A nanobody against a bacterial MerR family regulator

The starting design is a 116-residue nanobody that rests all three of its CDR loops on a largely helical face of its target, a bacterial MerR family transcriptional regulator. The structures and binding effects described here all come from computation, not measurement.

Target sequence: MKRNDAQKKTGLTRKALEYYEEQGLVMPLREENGYRRYSEKDIDKLNEISLYRKMGLSVSEIKSFLFSESKKEILGEIVKDKKIRLDIAIKRINLLEKFVASGVSDDI

Starting nanobody: EVQLVESGGGLVQAGGSLGLSCSASGLPFDFLDMGWYRQAPGKQREFVARIRFNGYIDYADTVKGRFTISRDNAKNTVYLQMNSLKPEDTAVYYCSSKVGSFSEYWGQGTLVTVSS

The two are predicted to dock like this:
Amino acid sequence: MKRNDAQKKTGLTRKALEYYEEQGLVMPLREENGYRRYSEKDIDKLNEISLYRKMGLSVSEIKSFLFSESKKEILGEIVKDKKIRLDIAIKRINLLEKFVASGVSDDI
Amino acid sequence: EVQLVESGGGLVQAGGSLGLSCSASGLPFDFLDMGWYRQAPGKQREFVARIRFNGYIDYADTVKGRFTISRDNAKNTVYLQMNSLKPEDTAVYYCSSKVGSFSEYWGQGTLVTVSS
């Protein structure tokens, strides 16, 4: 299918499709007229990438696992690291919350 | 735990209309591709309609112009409005949900019978 149809089926902008091609995340065939042709597998891959982006993964993180035979293991490591960093961030914020709650300047 | 629960099945006369719904729980609904499939007696399960997490919709050629899929993310529900029903639309209709390439979930199905 042509790029316009791929945009409709994925909800991606032209710039996003071009960027993902530049990053090697999708490799559409080129017709003799120079137009891109996306397969159904390309559309499935683009929708998968779009979903990971919506979940907050960076393009760099997606590149590290998307075509790997160890996809689940690599993604699991990314998830584990993100959970650790979030836990640390929550603990720091809870400490600040305690300082705010212990303030004596709230009587006005 | 993921659960898909269909409702709205029943008996309807040819040319009539029927609305199906499917409630989803156990996953963030706005990340889900939602779909409808059907299986007539003695036939393989066939695709009917899909609405992706980004809102893009696909229909089987046999139902285009007669069926409408929609979703309400606030209610975690997908709908199938079926108009101009024909006896060949008689089947058990299954709700489906997909998260990326990881998993696919199915409801128990709801029976739609279209009498001539």

Numbering is sequential along each chain, not an antibody scheme, and mutations are always in the nanobody. In CDR1, Phe31 lies against target Leu51, Lys54 and Met55. In CDR2, Arg52 meets target Asn47, Phe53 covers target Ser50, Leu51 and Lys54, Asn54 hydrogen-bonds to target Asn47 and the Thr10 backbone, and Tyr56 rests on target Lys8 and Lys9. In CDR3, Ser101 hydrogen-bonds to target Glu48 and Lys71, and Phe102 leans on target Tyr52. This design is the first lead.

1. F31E and S101K replace the ring on target Leu51, Lys54 and Met55 and the serine bonded to target Glu48 and Lys71. For binding, the pair is predicted to be very harmful. The variant cannot be placed reliably. Burying a carboxylate against leucine and methionine is probably costly, though the lysine may contribute too.

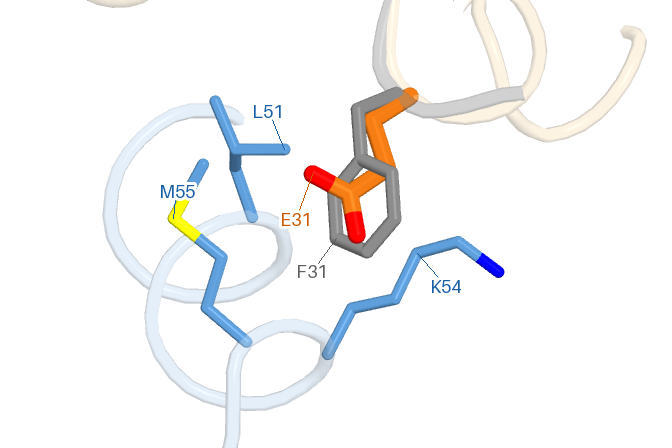
F31E beside target Leu51, Lys54 and Met55, with the variant laid onto the earlier pose (old side chain gray, new orange, target blue). Dashes in these pictures mark polar contacts in a single prediction; some don't hold up in repeat predictions, and the text doesn't count them.

2. D30Q changes a CDR1 residue that grazes target Lys54, and Y56Q removes the ring on target Lys8 and Lys9. Predicted affinity stays about level with the current lead. Gln30 remains peripheral and Gln56 keeps only the Lys9 contact, so the ring seems dispensable here.

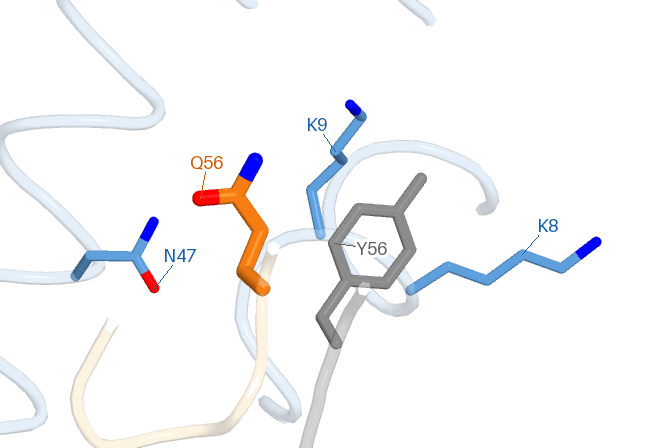
Y56Q with target Lys8, Lys9 and Asn47.

3. F31L shrinks the side chain on target Leu51, Lys54 and Met55, while D58E lengthens a CDR2 residue that brushes target Lys9. The model says the interface strengthens, and both are carried forward. Leu31 covers the same patch, and Glu58 makes no lasting contact. Asp30 settles against target Lys54, and Asn54 gains contacts with target Thr10 and the Lys9 backbone, but Ser101 loses its bond to target Glu48 and Phe102 leaves target Tyr52. These mixed changes offer no clear explanation.

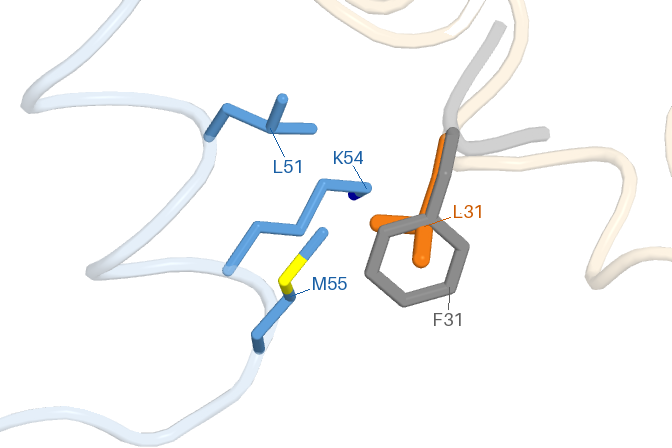
F31L with target Leu51, Lys54 and Met55.

4. N54A removes the amide bonded to target Asn47 and the backbone of Lys9 and Thr10, and Y56W enlarges the ring on target Lys8 and Lys9. With both, the complex is expected to form about as readily. Ala54 only skims target Thr10 and Gly11, while Trp56 keeps the lysine contacts. Either the hydrogen bonds add little or the larger ring compensates.

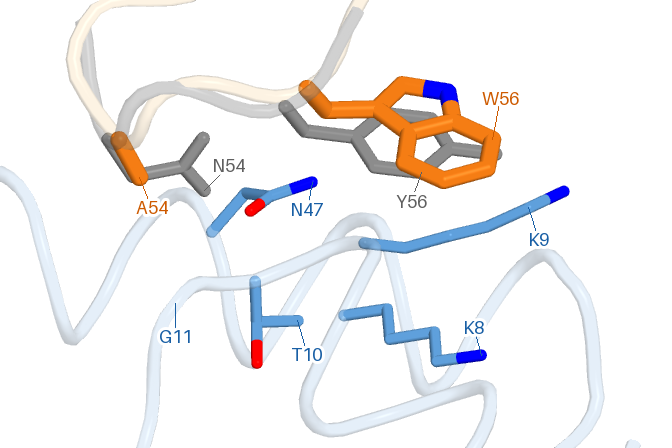
N54A and Y56W with target Lys8, Lys9, Thr10, Gly11 and Asn47.

5. L31F restores the ring at target Leu51, Lys54 and Met55, and F102W enlarges a residue that now has no persistent contact. The predicted effect on binding is beneficial, and this becomes the current lead. Phe31 holds the same patch. Trp102 hydrogen-bonds to target Tyr52 and lies against Lys71, Lys72 and Leu75, and Ser101 regains its bond to target Glu48, although Asp30 and Asn54 lose some packing. The indole's broad face and NH donor plausibly explain the gain, but the mutations are not separated.

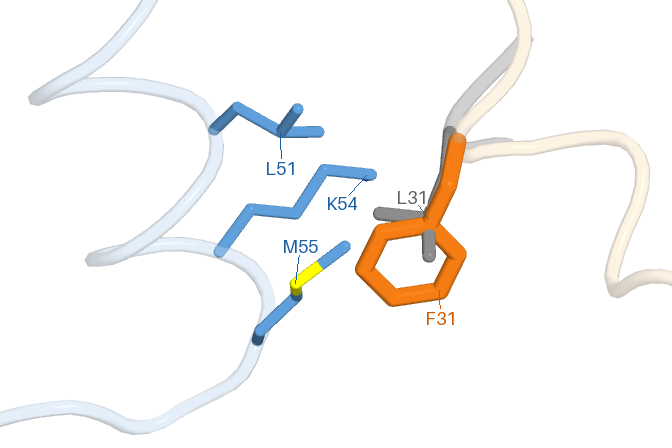
L31F with target Leu51, Lys54 and Met55.

6. Y56D replaces the ring on target Lys8 and Lys9, and G100M adds a side chain where CDR3 passes close to target Glu48 and Leu51. Computed affinity falls far below the current lead. Asp56 forms a salt bridge with target Lys9 and Met100 presses on target Glu48 and Leu51, but Ser101 loses a hydrogen bond to target Glu48, as does Trp102 to target Tyr52. The methionine may be wedging CDR3 out of position.

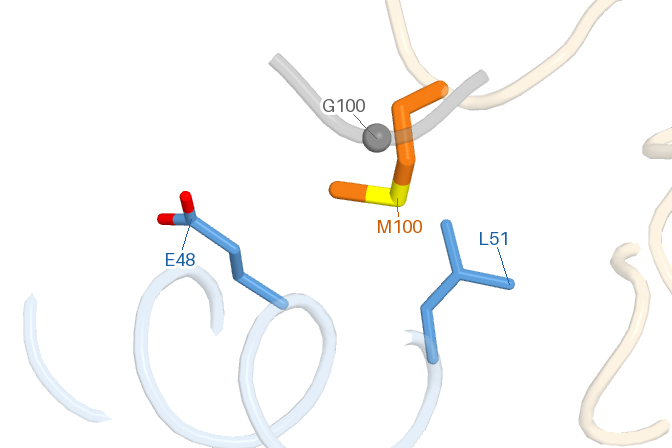
G100M with target Glu48 and Leu51.

7. F53W enlarges the ring on target Ser50, Leu51 and Lys54, and S101R replaces the serine that bonds to target Glu48 through both backbone and side chain. The model has the interface weakening sharply. No trustworthy pose emerges, so crowding at either site is only a guess.

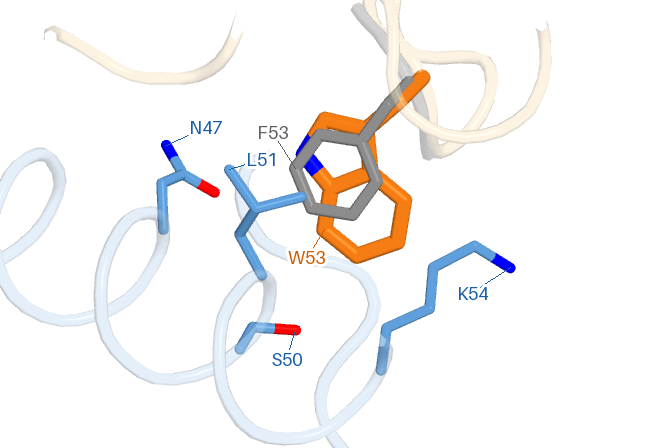
F53W with target Asn47, Ser50, Leu51 and Lys54.

8. S101R now comes with W102E, so the serine on target Glu48 and the indole against target Tyr52, Lys71, Lys72 and Leu75 both become charged residues. The complex is predicted to form far less readily. Arg101 pairs with target Asp44 instead of Glu48, Glu102 finds no stable partner, and Asp30 pairs with target Lys54. The new salt bridges apparently cannot replace the close fit of CDR3.

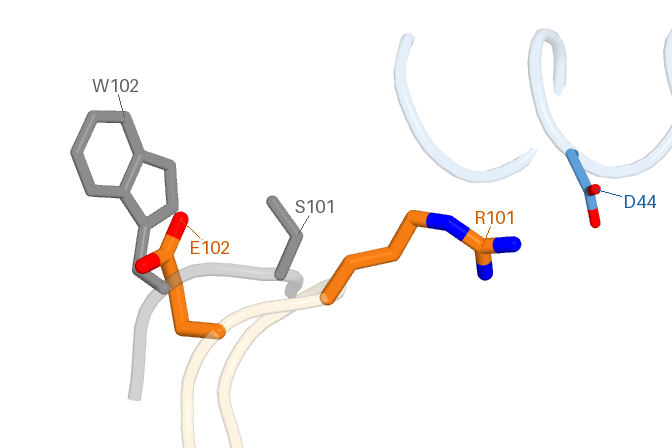
W102E and S101R with target Asp44, the old binder laid onto the new pose.

9. F29I changes a CDR1 residue with no regular target contact, and V99L extends a CDR3 residue that just reaches target Leu51 and Met55. For binding, the pair is predicted to help, and both enter the current lead. Leu99 sits against target Met55, while Ile29 stays off the target. Asp30 gains a salt bridge to target Lys54, and Phe53 reaches target Asn47. Leucine probably fills out the hydrophobic patch, though Ile29 could be reshaping CDR1.

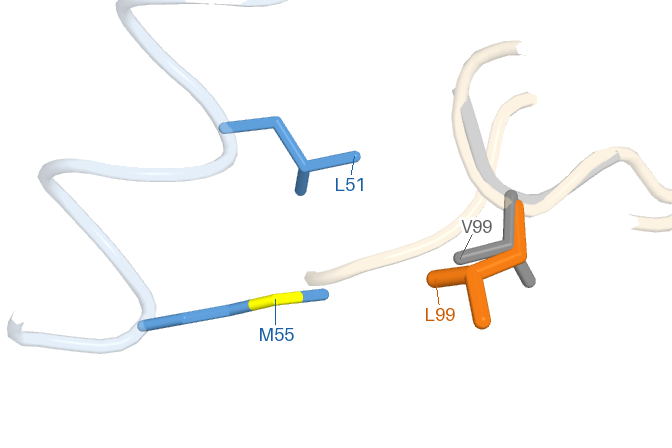
V99L with target Leu51 and Met55.

10. L99V shortens the side chain on target Met55, and W102N removes the indole from target Tyr52, Lys71, Lys72 and Leu75. Predicted affinity declines. Val99 makes only glancing contact, Asn102 holds nothing consistently, and Ser101 loses a bond to target Glu48. Lost nonpolar surface at either position is the likely cause.

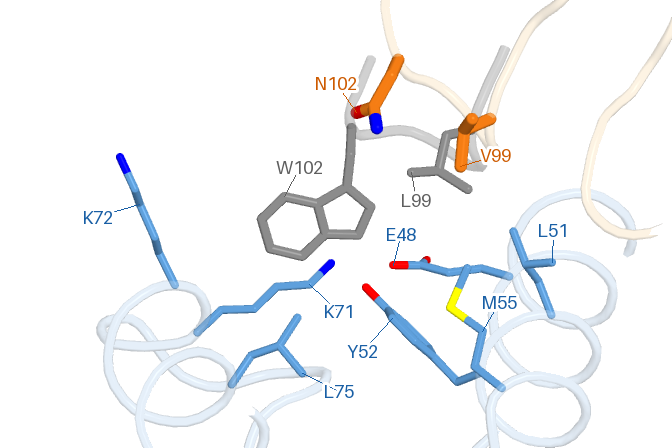
W102N and L99V with target Glu48, Leu51, Tyr52, Met55, Lys71, Lys72 and Leu75.

11. F31L again trims the ring on target Leu51, Lys54 and Met55, this time with K98R at a CDR3 position that does not engage the target. The model says the interface weakens. Arg98 stays unengaged, Asp30 leans on target Lys54, and Leu31 now misses target Met55. Leucine was part of the gain in variant 3, so its value may depend on its neighbors, or Arg98 may carry an indirect cost.

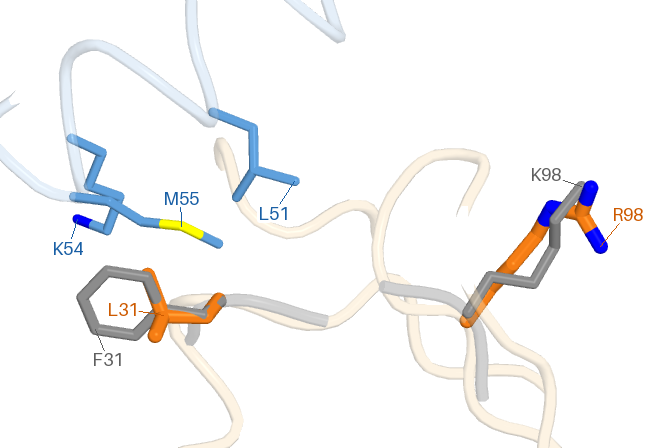
F31L and K98R with target Leu51, Lys54 and Met55.

12. Y56D and S101D put acids in place of the ring on target Lys8 and Lys9 and the hydroxyl bonded to target Glu48. The complex is expected to form less readily. Asp56 again pairs with target Lys9, and Asn54 regains its bond to target Asn47, but Asp101 sits close to target Glu48. Repulsion between those carboxylates is a reasonable explanation.

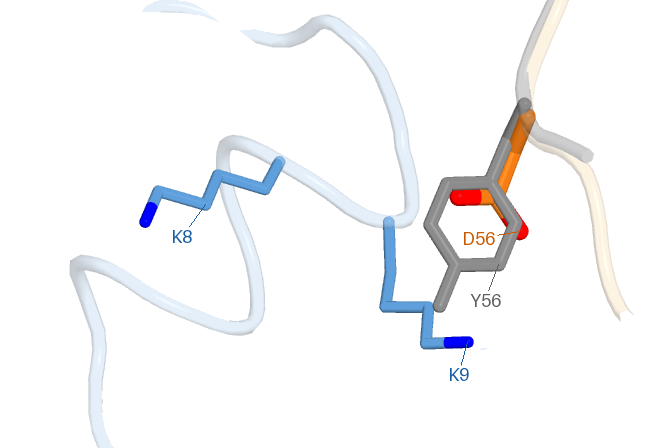
Y56D with target Lys8 and Lys9.

13. Y56L replaces the ring on target Lys8 and Lys9, and L99P replaces the leucine on target Met55. The predicted harm to binding is large. Leu56 shifts to target Thr10, and Pro99 only brushes target Leu51. Phe53 trades target Asn47 for a backbone hydrogen bond to Lys54, Asn54 releases the target's Lys9 backbone, and Ser101 bonds to target Lys71. Proline may distort CDR3 as well as uncovering Met55, but CDR2 also changes its grip.

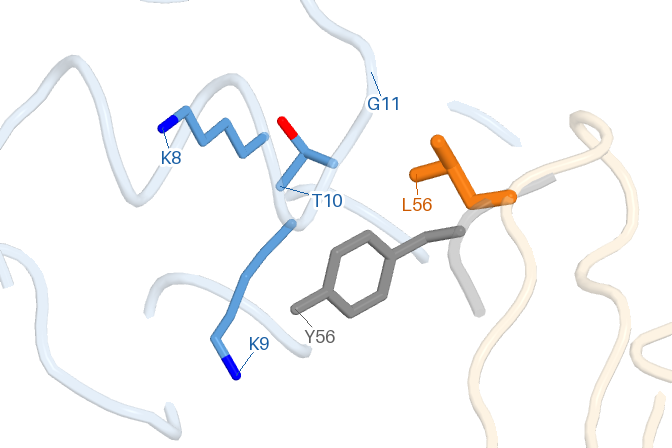
Y56L with target Lys8, Lys9, Thr10 and Gly11.

14. N54M removes the amide bonded to the backbone of target Lys9 and Thr10, and Y56W enlarges the ring on target Lys8 and Lys9. Computed affinity hardly departs from the current lead. Met54 lies against target Thr10 and Asn47, and Trp56 keeps the lysine contacts. As in variant 4, this edge seems to accept packing in place of hydrogen bonds.

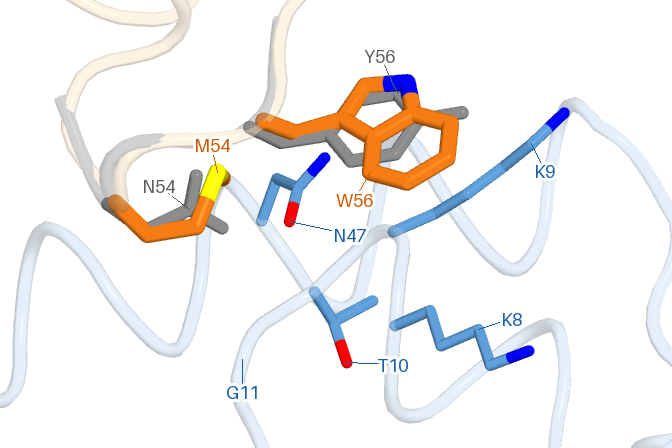
N54M and Y56W with target Lys8, Lys9, Thr10, Gly11 and Asn47.

15. F31W enlarges the ring on target Leu51, Lys54 and Met55, and S101V removes the hydroxyl bonded to target Glu48. The model gives a weaker interface. Trp31 loses target Leu51, and Val101 touches target Glu48 without bonding to it, although Trp102 gains packing against target Tyr52. An indole too large to seat properly and a carboxylate deprived of its partner could both contribute.

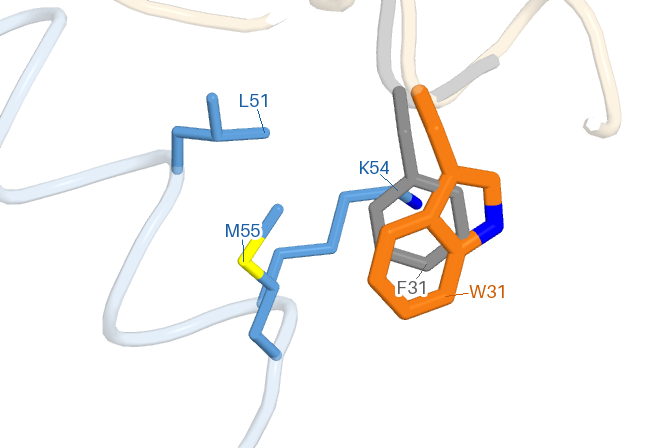
F31W with target Leu51, Lys54 and Met55.

16. F31W, at the same target Leu51, Lys54 and Met55 patch, is now paired with G100V, where glycine skims target Glu48 and Leu51. The complex is predicted to form much less readily. Trp31 again misses target Leu51, Val100 pushes against target Glu48 and Leu51, and Phe53 loses target Lys54. Together with variant 6, this suggests little room at position 100.

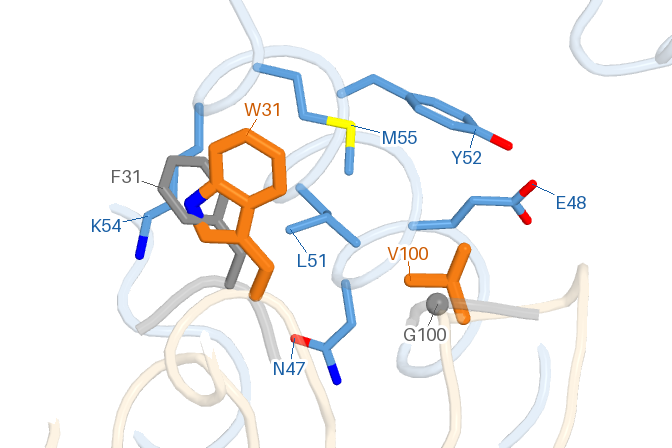
F31W and G100V with target Asn47, Glu48, Leu51, Tyr52, Lys54 and Met55.

17. G100A adds a methyl beside target Glu48 and Leu51, and S101G strips the side chain bonded to target Glu48. For binding, the pair is predicted to be harmful. Ala100 contacts target Glu48 and Leu99 reaches target Leu51, but Gly101 only grazes target Glu48 and Lys71. The extra packing seemingly fails to repay the lost hydrogen bonds, and the methyl may itself crowd the loop.

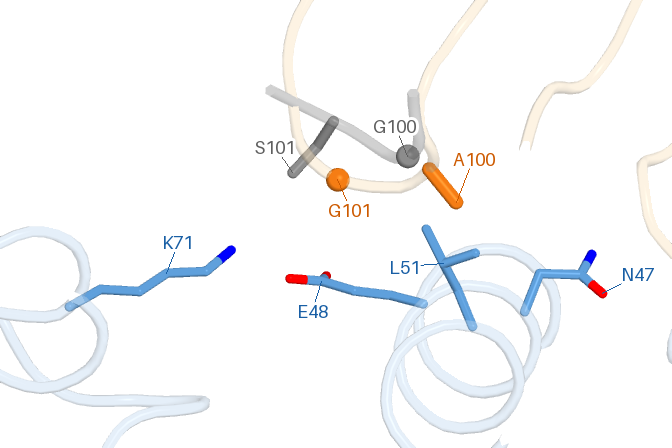
S101G and G100A with target Asn47, Glu48, Leu51 and Lys71.

18. F31R and Y56T replace the rings on target Leu51, Lys54 and Met55 and on target Lys8 and Lys9. Predicted affinity drops far below the current lead. No dependable pose is found. Since position 56 tolerated glutamine, the likelier cause is arginine's charge on a nonpolar patch next to a lysine.

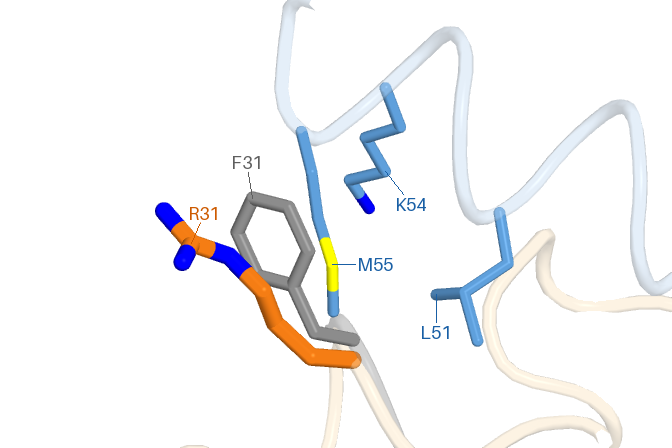
F31R with target Leu51, Lys54 and Met55.

The best design overall is variant 9, which differs from the start by F29I, D58E, V99L and F102W. It is predicted to bind far better than the starting nanobody, though confidence in its modelled interface is only moderate.

Final nanobody: EVQLVESGGGLVQAGGSLGLSCSASGLPIDFLDMGWYRQAPGKQREFVARIRFNGYIEYADTVKGRFTISRDNAKNTVYLQMNSLKPEDTAVYYCSSKLGSWSEYWGQGTLVTVSS

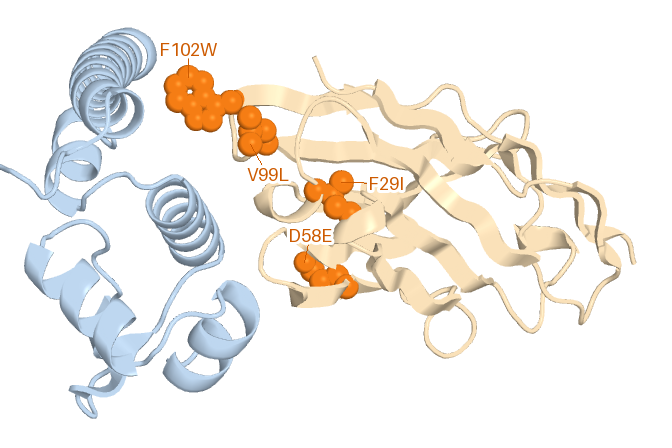
The whole final complex, with the target pale blue, the nanobody pale orange and side chains that differ from the start as orange spheres.

Mutations always came in pairs, so preferences at single positions are inferences. The predictions favor nonpolar cover over target Leu51, Met55 and the stem of Lys54, supplied by the nanobody's Phe31, Phe53 and Leu99, with Asp30 meeting the lysine's charge. Phenylalanine is the safest choice at 31: leucine gives mixed results, and variants with tryptophan or a charge there all fare worse.

In CDR3, the predictions favor glycine at 100, where the loop runs close to the target helix, and a small hydrogen-bond donor, serine, at 101 for target Glu48. Tryptophan suits 102, where it can bond to target Tyr52 and cover Lys71, Lys72 and Leu75. The CDR2 edge near target Lys8 to Thr10 appears more forgiving, with some substitutions at 54 and 56 tolerated but no predicted gain. The changes to avoid are bulk at 100, proline at 99, charge at 31 or 101, and a small polar or acidic residue at 102, even when the variant picks up a new salt bridge.